Student: The target is a DUF4911 domain-containing protein from Geobacteraceae: MYLTVTRYFRVSRREMVYLKFITEAYEGLLTVSTVDKTGGVVRISYPACSRQDADDLLRALAGEISLVETEPPPARANPIASSDSTMSPS

The starting antibody Fv, numbered sequentially along each chain, is: VH: EVQLVESGGGLVQPGRSLRLSCTASGFTFSSYRMSWVRQAPGKGLEWVAEITARVLLYHTEYAESVKGRFTISRDDSKSIVYLQMNSLRTEDTALYYCTRIDKVEIPSLGPSAYYMDVWGKGTTVTVSS VL: DIQMTQSPSSVSASVGDRVTITCRASQSIEIFLNWYQQKPGKAPKLLIYAASSLQSGVPSRFSGSGSGTDFTLTISSLQPEDFASYFCQQGSGVSWTFGGGTKVEME

Predicted structure:
């Protein structure tokens, strides 16, 4: 069992490009995924063992890119299991 | 006073190359993203290229119309932005503006808004046989 | 790329008129829309950023509104120095896109 830190940020479409470019330059430290393209929400994930380096990078970027940490977006189309009593109408 | 002064424009034949320069003064150049915007005679504005600051590793972006032919670069020690234009075409004929990109943080609402707050007077590039 | 459709392409107006220019984005750009003014022979000048925020030194007769895909620039009472071309610009995407421009001319 491994632990993954997952954080959510609101960024502009433009800032998302900068973020992805920077995370590629830091090979494998962060994984950036778009979870709400219209709302500009990204998910940033990293192993708990890399937390110090990842948090340091995110802190350094926050001075240049407006990284506003936000709550996870509302549940998306849920897996069947998450709608356990009522599969279809959800 | 914040100023951007472009130079290097001229008349060139199609297929040839030209390098534009933009000299910046009156601000901390190394902290700002910079851009080129062009305007063909009697036409609207068209973005050409952007280069970020060193903290964003000088990431560049290009309009599709110039990708592979134009290269934006910067020299922070001289406060100069360059636009290297190769394989010029007649449709590249325009007045080329250097612009500074600034941003404002939108508190509690989300990410920064970006805009071109300073423009040079432009330098004219004419590509004709 | 995000396309910006600006209308009208030109408008004839008199001093004192209220002028409205619209800009529509091909997809939501939230509030990341800027307006520029360009007088003949001059470089563009920033008027409004973030849809509705006035740049320093811009007269209050200029106002911007909108979000998402539909945006408006309004000049509440046109002055002689306002006869110019106006361009909207999206700053949300990877590339910058300008509207086609609106020329405000003396009637």

Tutor: All structures here are predicted, and every effect on binding is judged from those computed interfaces rather than measured.

Student: What happens to binding when the binder carries heavy R33->F?

Tutor: It probably improves greatly. In CDR-H1, arginine lies against target Y18 and forms a salt bridge with target E64. Phenylalanine touches both, while heavy K103 takes up the salt bridge and hydrogen-bonds to that glutamate's backbone. Heavy E105 gains a hydrogen bond to target S66, though light S28 and S92 lose theirs to target R13. An aromatic ring may suit the neighbouring tyrosine better, leaving lysine to pair with the charge. This becomes the parent sequence.

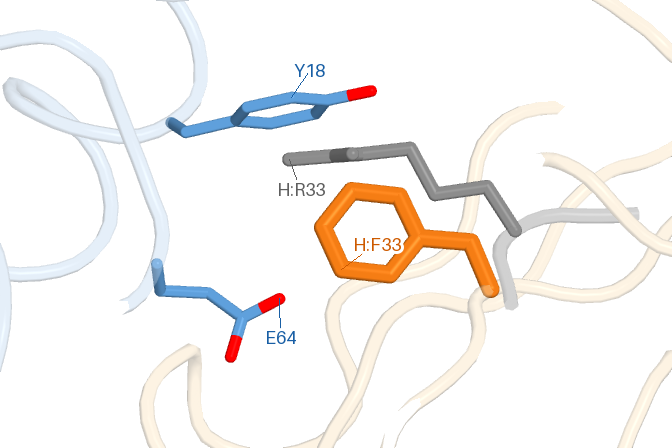
Heavy R33->F with target Y18 and E64, showing the old side chain in gray, the new in orange and target residues in blue. Each close-up shows one of several predicted models, with close polar atoms joined by dashes; the text counts only contacts that most of the models share.

Student: In which direction does heavy P111->H push binding?

Tutor: Nowhere much, by prediction. This CDR-H3 proline touches target S12, and histidine reaches target R10 and V11 too. The wider contact brings no evident benefit, so the parent sequence stays.

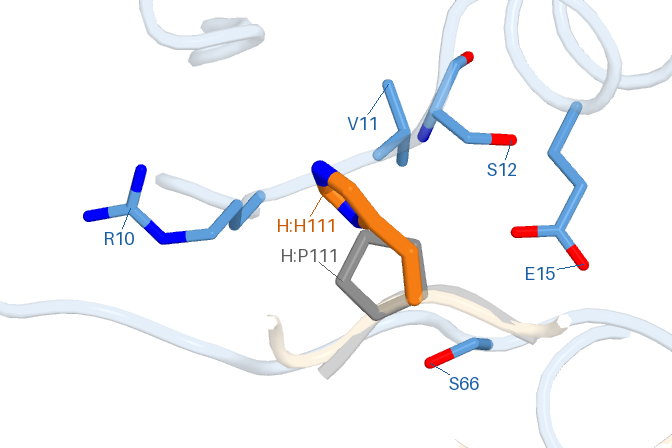
Heavy P111->H near target R10, V11 and S12.

Student: How does heavy V55->K + heavy L56->I look for binding?

Tutor: Poor; predicted binding deteriorates. In CDR-H2, isoleucine keeps leucine's contacts with target Y18, I22, E64 and I65. Lysine still meets target E64 but gives up valine's contacts with target A60 and L61. Heavy F33's contact and heavy K103's bonds with target E64 also disappear. A long, charged side chain may fit this helix poorly, but neither mutation is tested alone. Both are dropped.

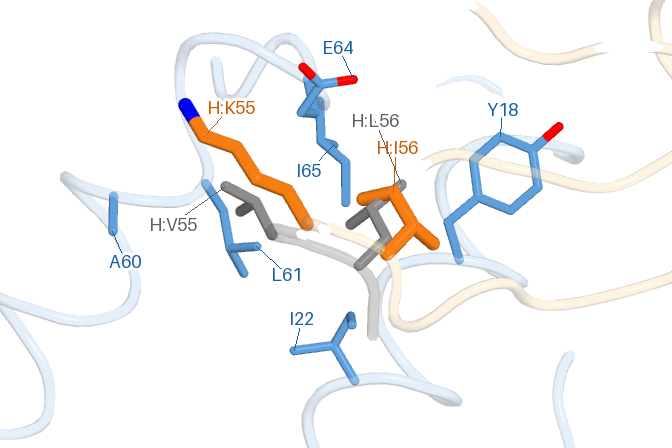
Heavy V55->K + heavy L56->I with target Y18, I22, A60, L61, E64 and I65.

Student: Does heavy F33->H + light V94->A hurt or help?

Tutor: It is predicted to hurt. Histidine stays against target Y18 but leaves target E64. In CDR-L3, valine touches target R14, V17 and Y18, whereas alanine reaches only V17. Elsewhere, heavy S112 replaces heavy E105 in bonding to target S66. Reduced hydrophobic coverage could explain the decline, though the blame cannot be divided. Neither is kept.

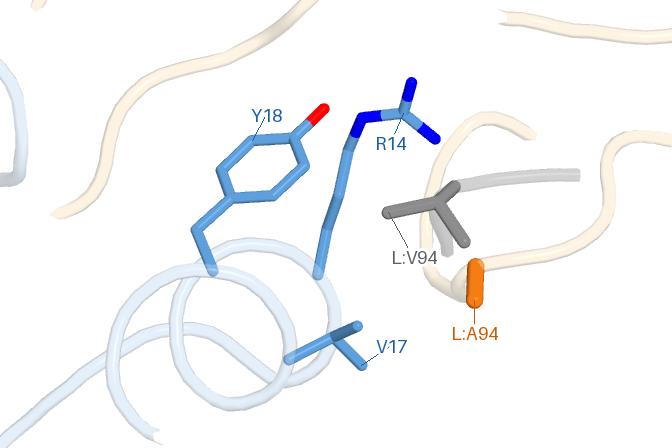
Light V94->A with target R14, V17 and Y18.

Student: How does predicted affinity change with light S92->T?

Tutor: Predicted affinity holds about steady. Either residue makes a backbone-to-backbone hydrogen bond with target R14, which plausibly explains the tolerance. Heavy L57 gains contact with target Y26, while heavy F33 and L56 lose some contact around target E64. The parent sequence stands.

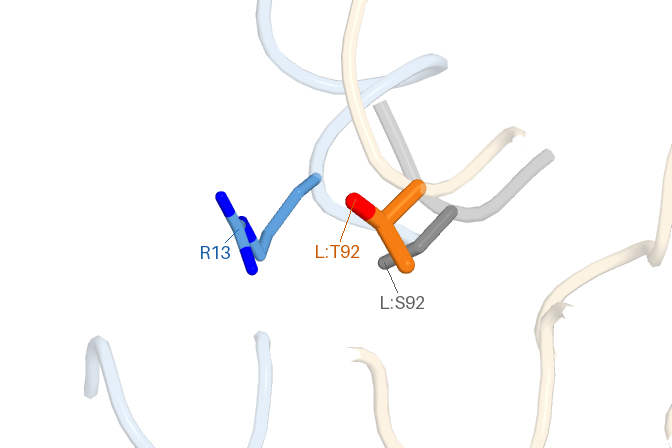
Light S92->T beside target R13.

Student: What happens to binding with heavy A53->T?

Tutor: It probably improves. This CDR-H2 alanine only grazes target E64, while threonine rests against it and forms a hydrogen bond. The added hydroxyl seems well placed to serve the glutamate without much extra bulk. The mutation joins the parent sequence.

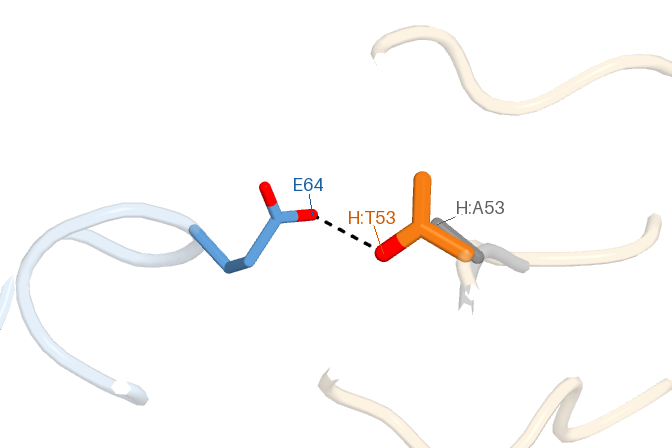
Heavy A53->T beside target E64.

Student: Which way does heavy P111->S push binding?

Tutor: It is expected to stay put. In the current parent sequence, proline lies along target R10, V11 and S12; serine merely brushes target S12 and S66, and heavy Y114 loses contact with target Y18. Proline's packing therefore seems dispensable, but serine is not adopted.

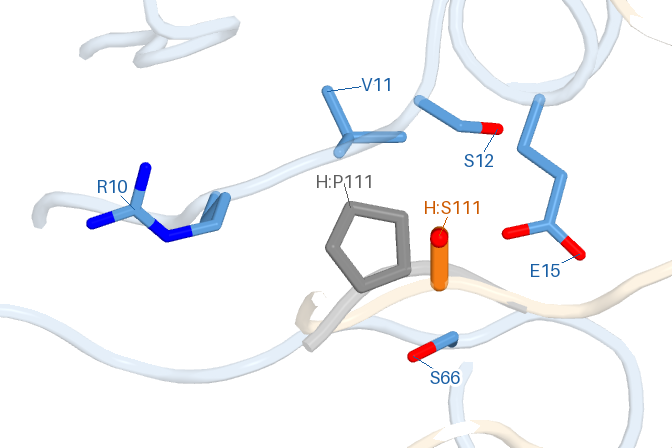
Heavy P111->S near target R10, V11, S12 and S66.

Student: How does light V94->Y look?

Tutor: Poor, with weaker modelled binding. Tyrosine keeps target V17 but loses valine's contacts with target R14 and Y18. The ring is perhaps too large to settle against this helix, and a new hydrogen bond from the light S95 backbone to target R14 does not compensate. Valine stays.

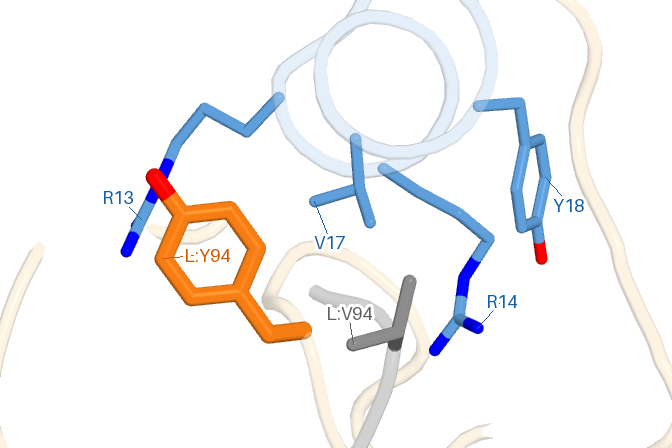
Light V94->Y with target R13, R14, V17 and Y18.

Student: Does heavy P111->G + light G93->Q hurt or help?

Tutor: It helps, according to the prediction. Glycine gives up proline's packing along target R10, V11 and S12, but its neighbours find new partners: the heavy G110 backbone switches its hydrogen bond from target S66 to the target S12 backbone, and heavy S112 bonds to target E15 through backbone and side chain. Light Q93 retains the backbone bond to target R14 and adds contact with target R13. Loop flexibility, glutamine's reach or both could be responsible; this round cannot separate them. Both enter the parent sequence.

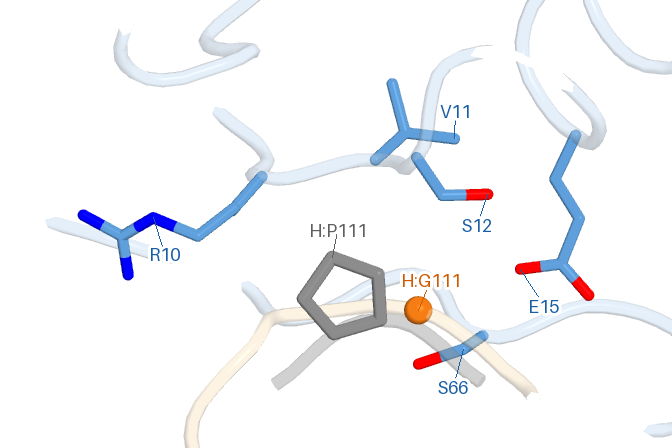
Heavy P111->G near target R10, V11, S12, E15 and S66.

Student: Describe the change in predicted affinity from heavy F33->R + light V94->A.

Tutor: Predicted affinity falls sharply. In the parent sequence, phenylalanine touches target Y18 and E64, and valine touches target R14, V17 and Y18. The variant cannot be placed reliably on the target, so there are no new contacts to interpret. Disturbing both chains' packing around target Y18 may be the cause. The pair is discarded.

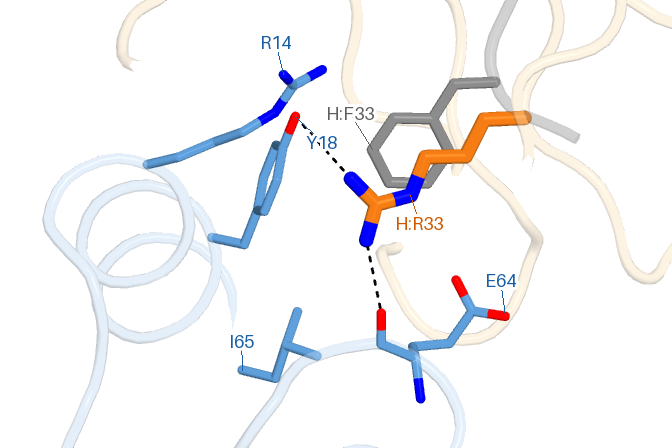
Heavy F33->R with target R14, Y18, E64 and I65.

Student: What happens when the binder carries heavy Y114->M?

Tutor: Binding probably deteriorates severely. Methionine preserves this CDR-H3 tyrosine's contacts with target R14, E15 and Y18, but not its hydrogen bond to E15. The salt bridge from heavy K103 to target E64 also goes. Filling the space appears insufficient without the hydroxyl or the rigid ring, so tyrosine remains.

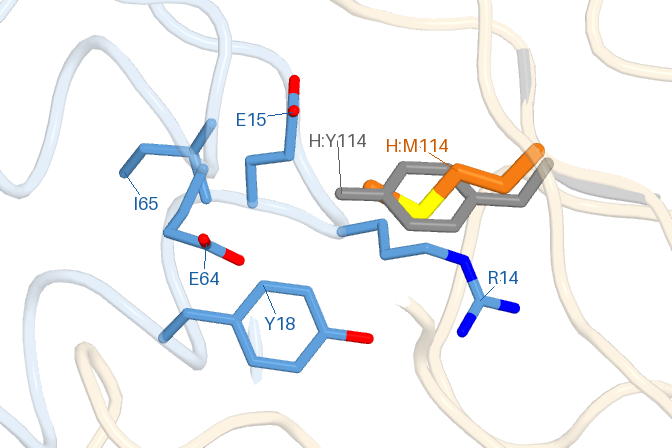
Heavy Y114->M with target R14, E15, Y18 and E64.

Student: In which direction does heavy E50->L push binding?

Tutor: Steeply downward, in the prediction. This CDR-H2 glutamate forms a salt bridge with target R14 and a hydrogen bond to target Y18. Leucine can make neither and finds no stable contact. Light S92 also loses its backbone bond to target R14, and new contacts with that arginine from heavy S112 and light F32 apparently cannot replace the charge pairing. Glutamate is retained.

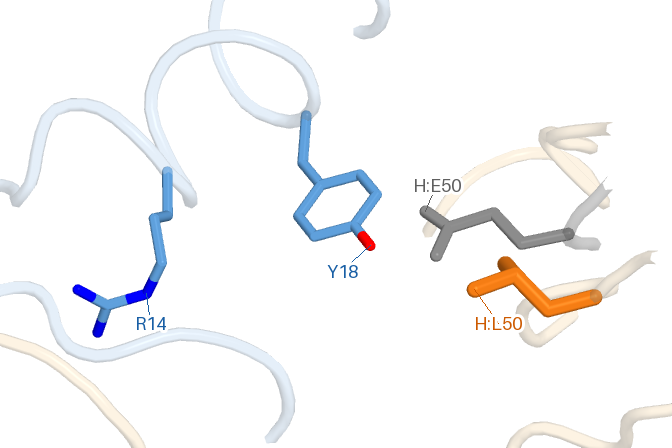
Heavy E50->L with target R14 and Y18.

Student: How does heavy S31->K look for binding?

Tutor: Unremarkable, with computed binding about unchanged. Serine and lysine alike only skim target E64 from CDR-H1. No salt bridge forms, which suggests that an opposite charge nearby is not enough. The parent sequence stays.

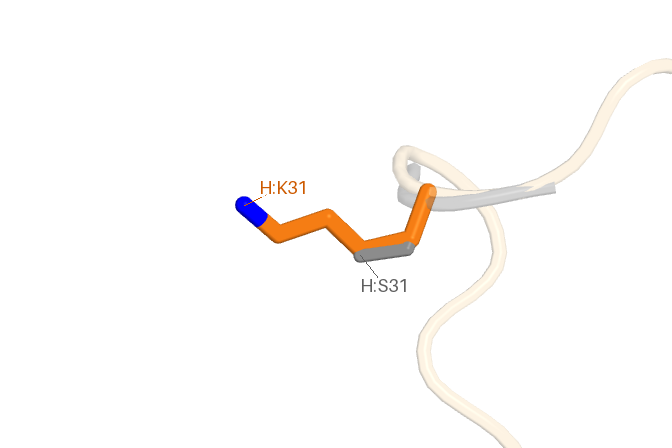
Heavy S31->K, with no target residue close enough to be drawn.

Student: Does light V94->W hurt or help?

Tutor: It is expected to hurt. Like tyrosine, tryptophan touches only target V17, surrendering valine's contacts with target R14 and Y18. That strengthens the inference that a compact side chain fits here better than a large ring. Valine is kept.

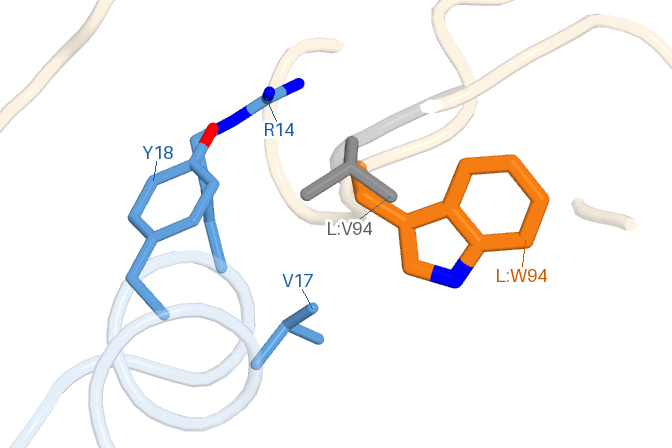
Light V94->W with target R14, V17 and Y18.

Student: What does light W96->D do to predicted affinity?

Tutor: Predicted affinity remains about level. This CDR-L3 tryptophan lies against target R14, and aspartate forms a salt bridge with it instead. Arginine can partner with either a ring or a carboxylate, and the trade seems roughly even. The mutation is not carried forward.

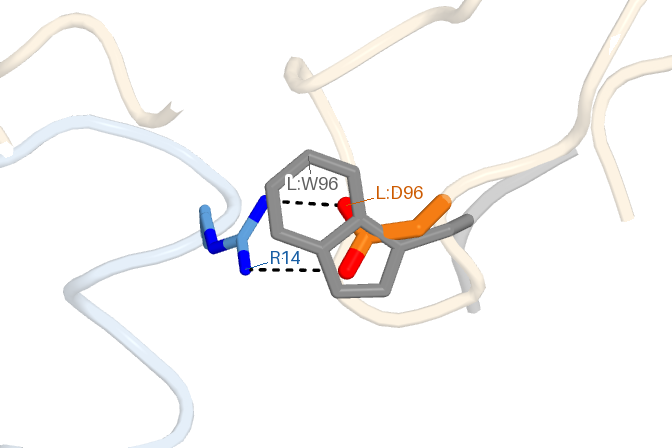
Light W96->D beside target R14.

Student: Which design ranks best overall?

Tutor: The one carrying heavy R33->F + heavy A53->T + heavy P111->G + light G93->Q. It is predicted to bind far better than the start, with a confidently modelled interface.

Its sequence is: VH: EVQLVESGGGLVQPGRSLRLSCTASGFTFSSYFMSWVRQAPGKGLEWVAEITTRVLLYHTEYAESVKGRFTISRDDSKSIVYLQMNSLRTEDTALYYCTRIDKVEIPSLGGSAYYMDVWGKGTTVTVSS VL: DIQMTQSPSSVSASVGDRVTITCRASQSIEIFLNWYQQKPGKAPKLLIYAASSLQSGVPSRFSGSGSGTDFTLTISSLQPEDFASYFCQQGSQVSWTFGGGTKVEME

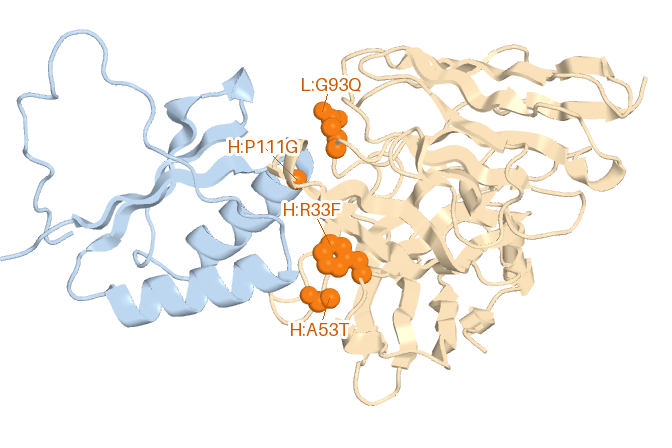
The whole final complex, with the target pale blue, the binder pale orange and side chains that differ from the start as orange spheres.

Student: What does this target want from a binder?

Tutor: The predictions favor close packing and specific polar partners along the target helix bearing R14, E15, V17 and Y18. That means glutamate at heavy 50 for target R14 and Y18, tyrosine at heavy 114 for target E15, phenylalanine at heavy 33 against target Y18, and compact valine at light 94. The backbone of light 91 to 93 also holds target R14, with either tryptophan or aspartate alongside at light 96.

Around target E64, they favor a small hydrogen-bonding threonine at heavy 53, a salt bridge from heavy K103, and the hydrophobic pair heavy V55 and L56. Glycine at heavy 111 and glutamine at light 93 are favored together, while heavy 31 and light 92 tolerate the substitutions tried.

They argue against arginine at heavy 33, large rings at light 94, and nonpolar replacements that remove the polar bonds of heavy E50 or Y114.